# A Nanobody Against a JAB Domain, One Swap at a Time

Let's begin with an arginine. It sits on a helix of our target, a JAB domain-containing protein from Sphingomonas, and its long, positively charged side chain lies just beyond a run of hydrophobic residues. Our binder is a nanobody facing that helix. Every structure and binding outcome here is computed by a model, and none is measured in an experiment.

Here is the target: MKLAISSCVIELVQSASKQARPNEACGLLFGTTDRIGRATIAANVAPDPRRHFEIDPAALFVALRAERAGGERLAGYWHSHPSGIARPSATDLAMAAPDGRLWLIEADGELTAWRAPASPGDTFRPVDWVID

And here is the starting nanobody: QWQLVESGGGLVQAGGSLRLSCTASGFTISTAGIAWYRQTAGNEREWVAFIFDDGEANYAKSVKGRFTISRDNAKNTVYLQMNSLKPEDTAVYYCATSRSPDWSYAGDRYWGQGTPVTVSS

A model of the two together, with the target as the first chain:
């Protein structure tokens, strides 16, 4: 089964990524295992935001609490690569929690989708997706 | 109109304690989340702690077990109790709140002016 991504999510990610250049943009994804219907932009609090991203933990904890309380499911994360390569970097792999969550990566308008490693030592697994 | 003022910073020896205060004006904290961040020279602000309107708290790994965030709604004030201080805790400490309840939009953040903390070895 293919992942469905809402056109408004795609537009938000592409627009925020363009506006953040030369910094990496990042944020949160909401939906189900099979469909992403909403995204937010989070502050990138990495020490060098041109090369790395770190989602502001305040935004993350608010989203996790809302999910726990029966709100929208936090399905994953997104970020951009000003470098132009829409694939997980070595840094992405090193920093990823082994939680199997969805990652969307943007570069130059291209979006790719990935499942984070489920265990230490595994790698990102590509996900086929379609616009919904 | 919305303002946050930090106080309580200073010079302290390693192993010591300080209590920081973040007092709000122009809004009530009773329905607001409040965060503490810190910044060292040449770096971006690092998140330290977060407190929800009902008192639920979260901490950065580097401070968990040593720092405690709390709120006193009657005084419109949030506190950061910092125990077992280390030289690496040296920074300017800022409190922040967000007009947007999901904290995702940086343009809705309100910051204090900061209070410097120096921990000597």
């Amino acid at each position: 089964m293919k992942l469905a991504i809402s056109s408004c999510v795609i537009e938000l990610v592409q627009s925020a990524s363009k506006q953040a250049r030369p910094n990496e943009a990042c944020g949160l994804l909401f939906g189900t295992t099979d469909r992403i219907g909403r995204a937010t932009i989070a502050a990138n609090v990495a020490p060098d935001p041109r090369r790395h991203f770190e989602i502001d933990p305040a935004a993350l904890f608010v989203a996790l609490r809302a999910e726990r309380a029966g709100g929208e499911r936090l399905a994953g994360y997104w970020h951009s690569h000003p470098s132009g390569i829409a694939r997980p970097s070595a840094t992405d792999l090193a920093m990823a929690a082994p939680d199997g969550r969805l990652w969307l990566i943007e570069a130059d308008g291209e979006l790719t989708a990935w499942r984070a490693p489920a265990s230490p030592g595994d790698t990102f697994r590509p996900v086929d997706w379609v616009i919904d | 109109q919305w303002q946050l003022v930090e106080s309580g910073g200073g010079l302290v020896q390693a192993g010591g304690s300080l209590r920081l205060s973040c007092t709000a004006s122009g809004f009530t904290i009773s329905t607001a989340g409040i965060a503490w961040y810190r910044q060292t020279a040449g770096n971006e602000r690092e998140w330290v702690a977060f407190i929800f309107d009902d008192g639920e708290a979260n901490y950065a790994k580097s401070v968990k077990g040593r720092f405690t965030i709390s709120r006193d709604n009657a005084k419109n004030t949030v506190y950061l109790q910092m125990n077992s201080l280390k030289p690496e805790d040296t920074a300017v400490y800022y409190c922040a709140t967000s007009r947007s309840p999901d904290w995702s939009y940086a343009g809705d953040r309100y910051w204090g002016q900061g209070t410097p903390v120096t921990v000597s070895s």

We number each chain sequentially, without an antibody numbering scheme, which makes our arginine R65. It forms salt bridges with D53, D54 and E56 in the binder's CDR2 loop. Next door, the binder's W47, F50, F52 and W103 cover the target's P57, A58, A59, F61 and V62. Just before the helix, the target's D56 meets the binder's Y37 and R109.

We compare each mutant with the parent sequence, meaning the best design so far.

## 1. R109I

First up is R109I, which is probably indistinguishable from the parent sequence in predicted binding.

In CDR3, the binder's R109 forms a salt bridge with the target's D56. Isoleucine gives that up and finds no lasting partner, while the binder's framework residue E44 picks up contact with the target's P49. Perhaps the salt bridge is worth little, or perhaps the new contact offsets its loss. We keep the parent sequence.

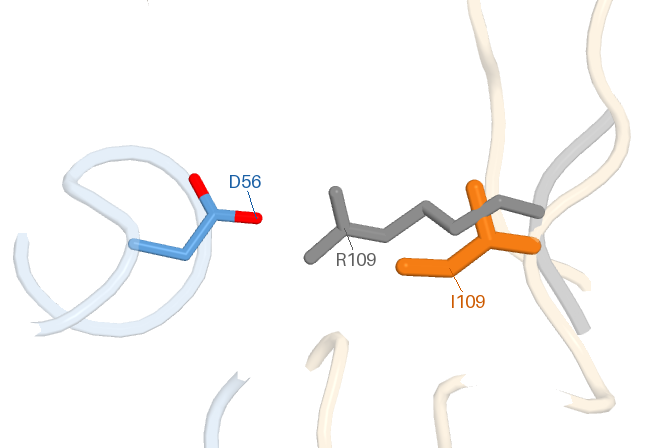
R109I is shown beside target D56, with the old side chain in gray, the new one in orange and the target in blue. Only one of the repeated predictions is pictured each time, with dashes for its possible hydrogen bonds; the text goes by what most predictions agree on, which may be fewer bonds.

## 2. W103I

Once W103I is in the sequence, predicted affinity is far lower.

This CDR3 tryptophan lies across the target's A58, A59 and V62. With isoleucine, the model cannot place the binder reliably. Alanines leave a shallow surface on a helix, and a plausible reading is that it takes a broad ring to cover it.

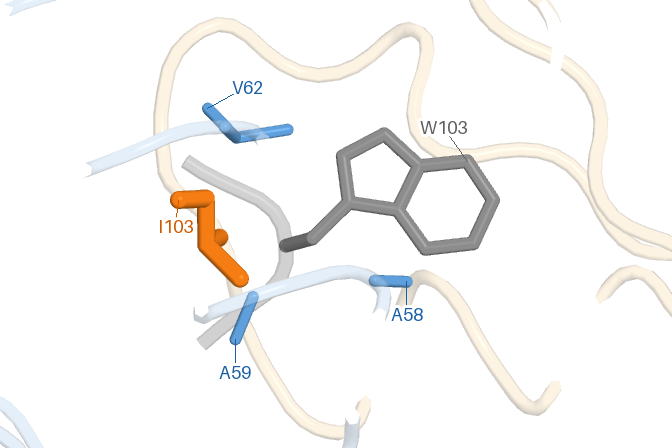
W103I is laid onto the parent's pose, with target A58, A59 and V62.

## 3. N58F

The sequence containing N58F is predicted to bind the target more tightly.

The binder's N58, in CDR2, already rests against the target's F61. Phenylalanine keeps that partner but offers it an aromatic ring in place of a polar amide, which is likely a better match. The binder's E44 also gains contact with the target's P49, although we saw that with R109I without a net benefit. We carry N58F forward into the parent sequence.

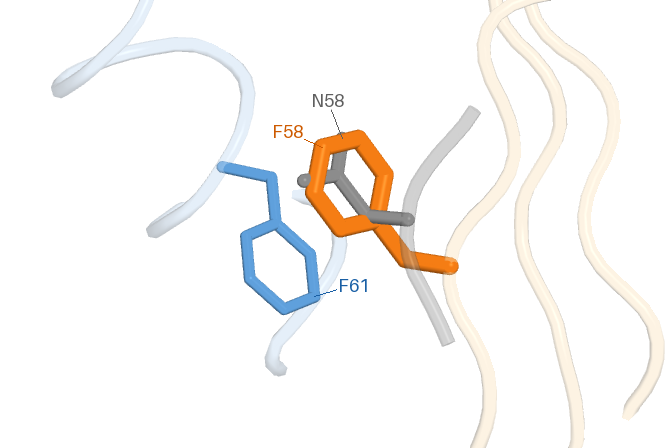
N58F is shown beside target F61.

## 4. D54W

Introduced into the binder, D54W severely compromises the predicted affinity.

The binder's D54 forms a salt bridge from CDR2 to the target's R65. Tryptophan instead lies against the target's R65 and R68, and the binder adopts a different pose. Aromatic rings can stack well on arginine, but here that kind of contact appears to be a poor trade for a charge pair.

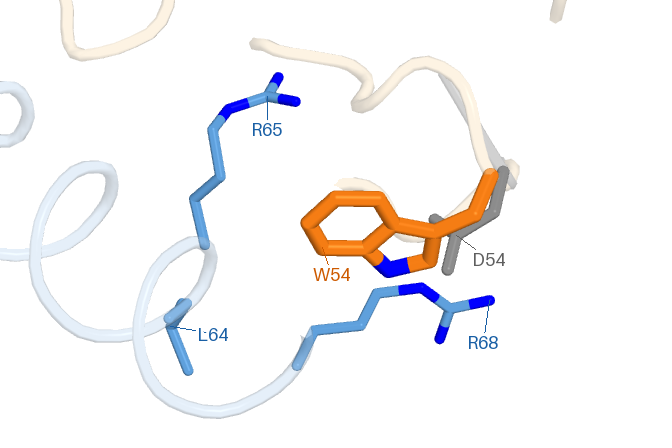
D54W is shown with the old binder laid onto the new pose, near target L64, R65 and R68.

## 5. D53E

The binder with D53E is expected to bind far less avidly than the parent sequence.

All we add to this CDR2 side chain is one methylene group. The charge is the same, and the salt bridge to the target's R65 is there before and after, so the contacts don't explain the loss. Notice that even a conservative swap can be costly.

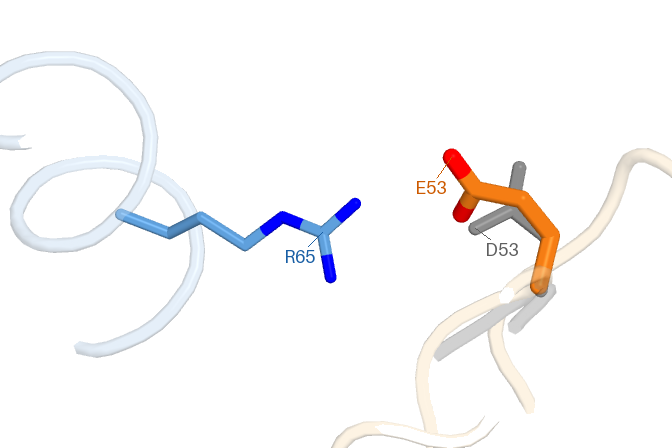
D53E is shown beside target R65.

## 6. E56D

Now take E56D, which the model rates as probably much looser than the parent sequence.

The binder's E56, also in CDR2, forms salt bridges with the target's R65 and R68. Aspartate has the same charge on a shorter side chain, and it only grazes R65. The likely lesson is reach: the carboxylate has to get to the arginine to pair with it.

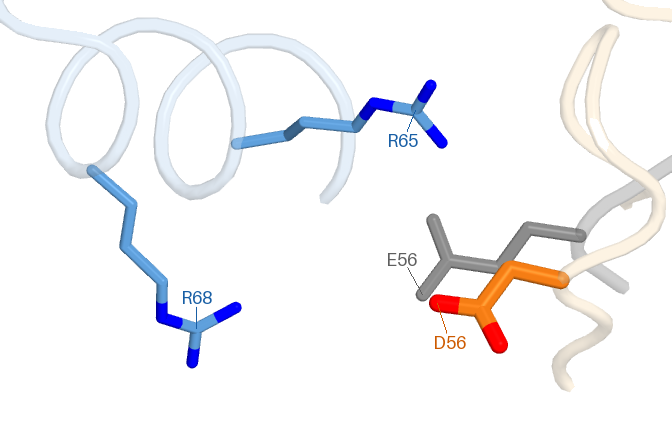
E56D is shown with target R65 and R68.

## 7. E56Y

With E56Y in place, computed affinity falls steeply.

Tyrosine is long, but it lacks the negative charge that pairs the binder's E56 with the target's R65 and R68. No trustworthy pose emerges, so we have no new contacts to inspect. Taken with the aspartate result, this suggests that the position needs length and charge together.

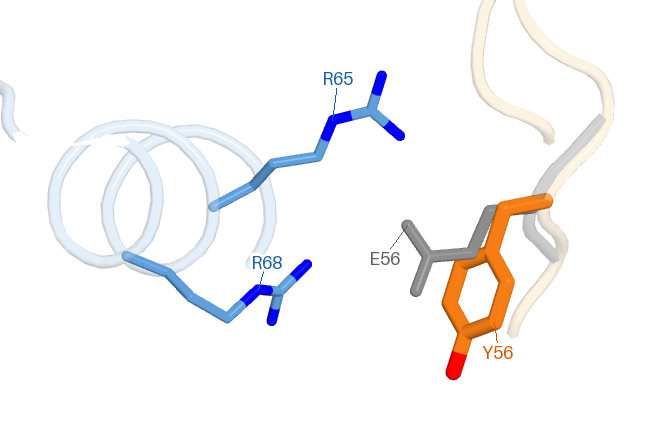
E56Y is laid onto the parent's pose, with target R65 and R68.

## 8. Y105M

The sequence containing Y105M binds far more loosely in the prediction.

In the parent sequence, Y105 of CDR3 leans on I41, in a strand of the target. Methionine holds no consistent contact there. Elsewhere, the binder's E44 loses the target's P49, and its F52 loses the target's F61. We might infer that the tyrosine helps seat the whole nanobody, since the effects extend well beyond its own loop.

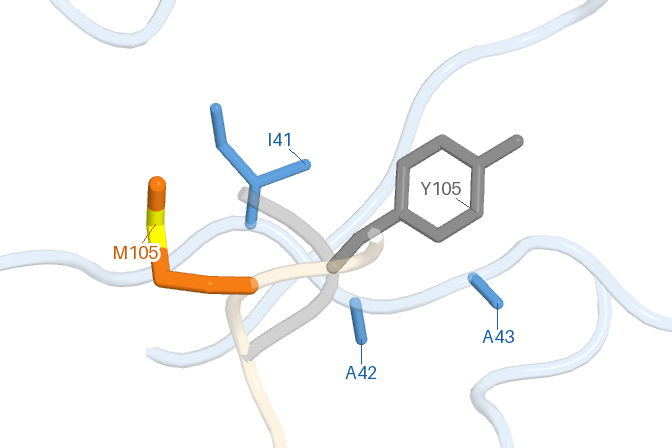
Y105M is shown with target I41, A42 and A43.

## 9. F58I

Put into the binder, F58I gives a modelled affinity that is badly compromised.

We remove the CDR2 ring that meets the target's F61, and the model no longer settles on a pose. Even the original asparagine supports one, so hydrophobicity alone cannot be what this position asks for. Shape may matter: an amide and a phenyl ring are both flat, whereas isoleucine branches close to the backbone.

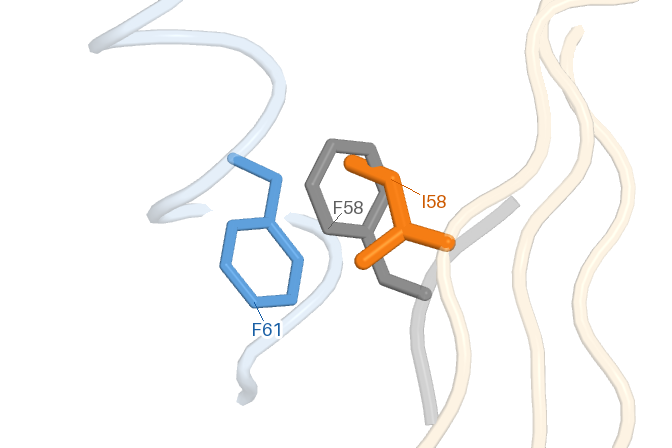
F58I is shown beside target F61.

## 10. D54T

According to the model, the binder with D54T should bind much less avidly than the parent sequence.

Threonine is small and polar, but it cannot replace the salt bridge from this CDR2 position to the target's R65, and the binder's placement becomes uncertain. A large neutral residue and a small one now both fare poorly here, which points to the aspartate's charge as the likely missing ingredient.

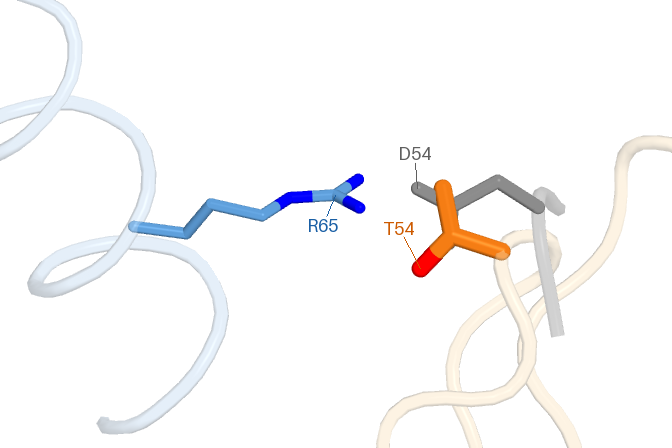
D54T is shown beside target R65.

## 11. P101G

Next comes P101G, predicted to be far looser than the parent sequence.

The binder's P101, in CDR3, only brushes the target's V62, yet with glycine there is no dependable pose. So faint a contact hardly accounts for that. Proline restricts a backbone and glycine frees it, so this proline may hold the loop that presents the binder's W103 and Y105.

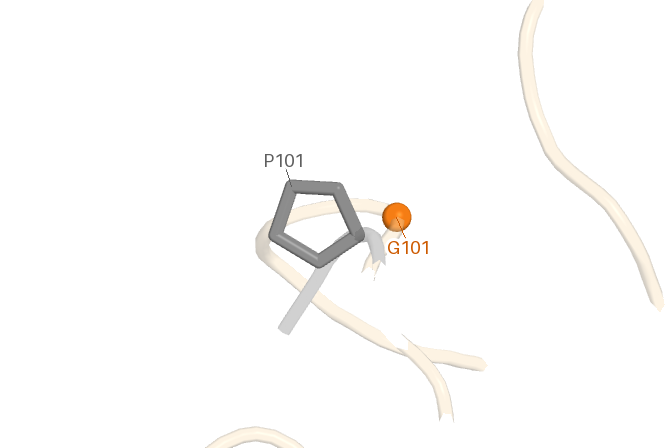
P101G is shown with no target residue close enough to be drawn.

## 12. R109Y

Once R109Y is in the sequence, predicted affinity is far higher.

This CDR3 position trades its salt bridge with the target's D56 for a hydrogen bond to the same residue. Recall that isoleucine, tried in the starting design, loses the interaction and comes out level with arginine. One reading fits all three residues: arginine's bridge barely repays the cost of immobilizing and desolvating a flexible, charged side chain, while the more rigid tyrosine engages the aspartate more cheaply. R109Y joins N58F in the parent sequence.

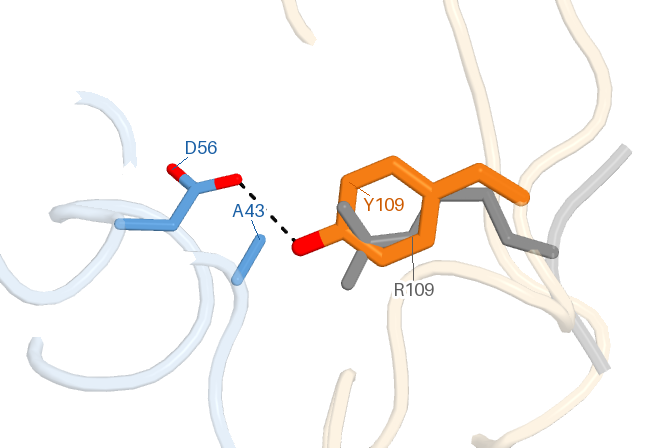
R109Y is shown with target A43 and D56.

## 13. E56D

On this new background, the sequence containing E56D is predicted to bind more loosely.

In the current parent sequence, the binder's E56 bridges to the target's R65 but no longer to R68. Aspartate again makes only glancing contact with R65. The penalty is milder than before, possibly because the binder's Y109 steadies the complex, and in this mutant it also nestles against the target's D56. Still, the shorter acid seems to lack the reach.

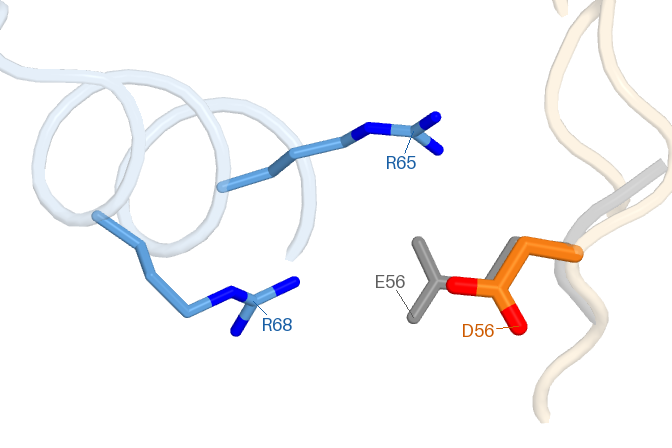
E56D is shown with target R65 and R68.

## 14. E56W

Introduced into the binder, E56W lowers the computed affinity.

The CDR2 salt bridge to the target's R65 gives way to a tryptophan resting against that arginine. This contact may recover part of the loss, but as at binder position 54, a ring apparently does less for this arginine than a well-placed acid.

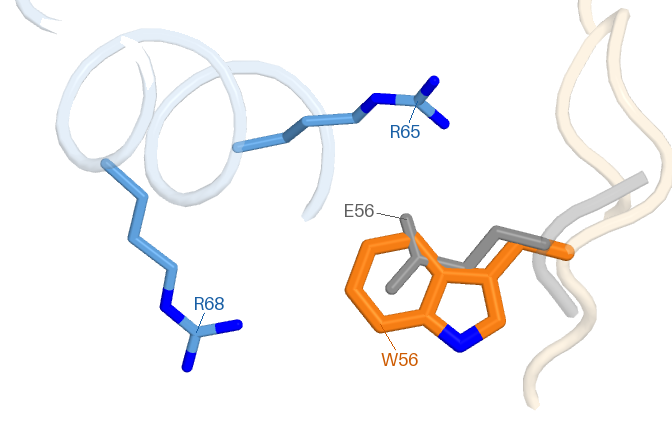
E56W is shown with target R65 and R68.

## 15. P101F

The binder with P101F is expected to bind less avidly than the parent sequence.

Phenylalanine, for all its size, just skims the target's V62, as proline does. The contacts therefore offer no explanation. Both this result and the glycine one are consistent with proline shaping the CDR3 backbone.

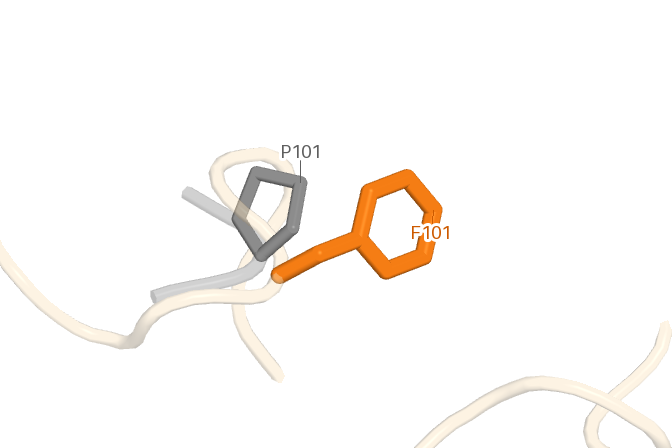
P101F is shown with no target residue near enough to be drawn.

## 16. E56Q

Consider E56Q, which the model rates as probably far looser than the parent sequence.

Glutamine closely matches glutamate in length and shape, but its neutral amide cannot form the salt bridge from CDR2 to the target's R65. The model finds no convincing pose. This is our cleanest indication that charge matters at this position.

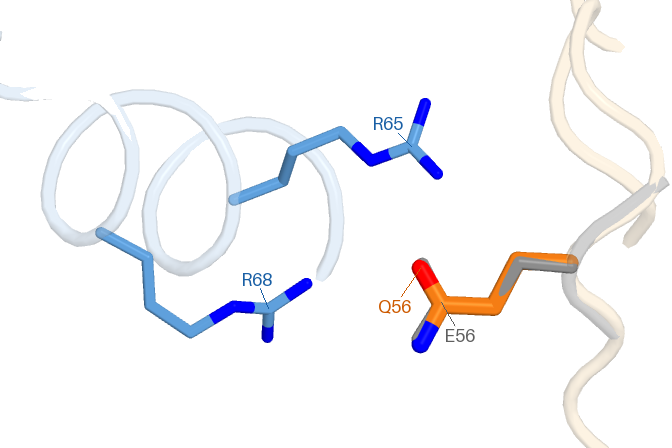
E56Q is laid onto the parent's pose, with target R65 and R68.

## What the target asks of a binder

Our best design is N58F+R109Y. It is predicted to bind far better than the starting nanobody, and the model is confident in its interface.

Here is its sequence: QWQLVESGGGLVQAGGSLRLSCTASGFTISTAGIAWYRQTAGNEREWVAFIFDDGEAFYAKSVKGRFTISRDNAKNTVYLQMNSLKPEDTAVYYCATSRSPDWSYAGDYYWGQGTPVTVSS

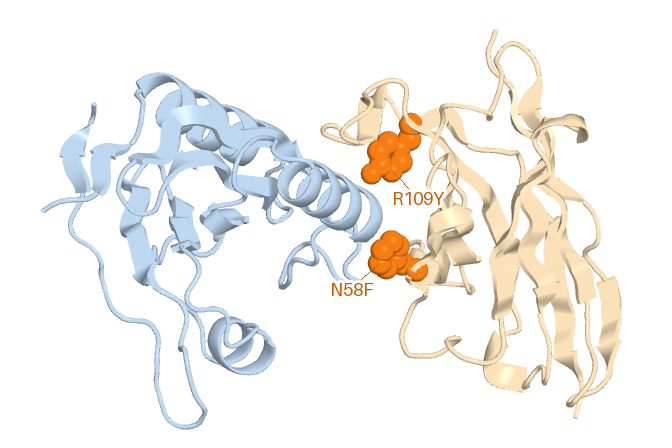
The whole final complex shows the target in pale blue and the binder in pale orange, with the side chains of N58F+R109Y as orange spheres.

So let's return to the target's R65. The predictions favor meeting it with acids of particular lengths: aspartate at binder positions 53 and 54, and glutamate at 56. Along the hydrophobic part of the helix they favor aromatic rings, with the binder's F58 on the target's F61 and its W103 across the target's A58, A59 and V62. The binder's W47, F50 and F52 share that surface, although no mutant tests them.

At the target's D56, the favored partner for binder position 109 is a hydrogen-bonding tyrosine, alongside the untested framework Y37. Elsewhere in CDR3, the predictions favor keeping P101 and Y105, perhaps to position the stretch where the binder's S104 makes a backbone hydrogen bond to the target's I41.

What they disfavor is neutralizing or resizing the CDR2 acids, replacing the rings at binder positions 58, 103 and 105 with nonaromatic hydrophobic side chains, and treating the loop's proline as spare because it makes so little contact.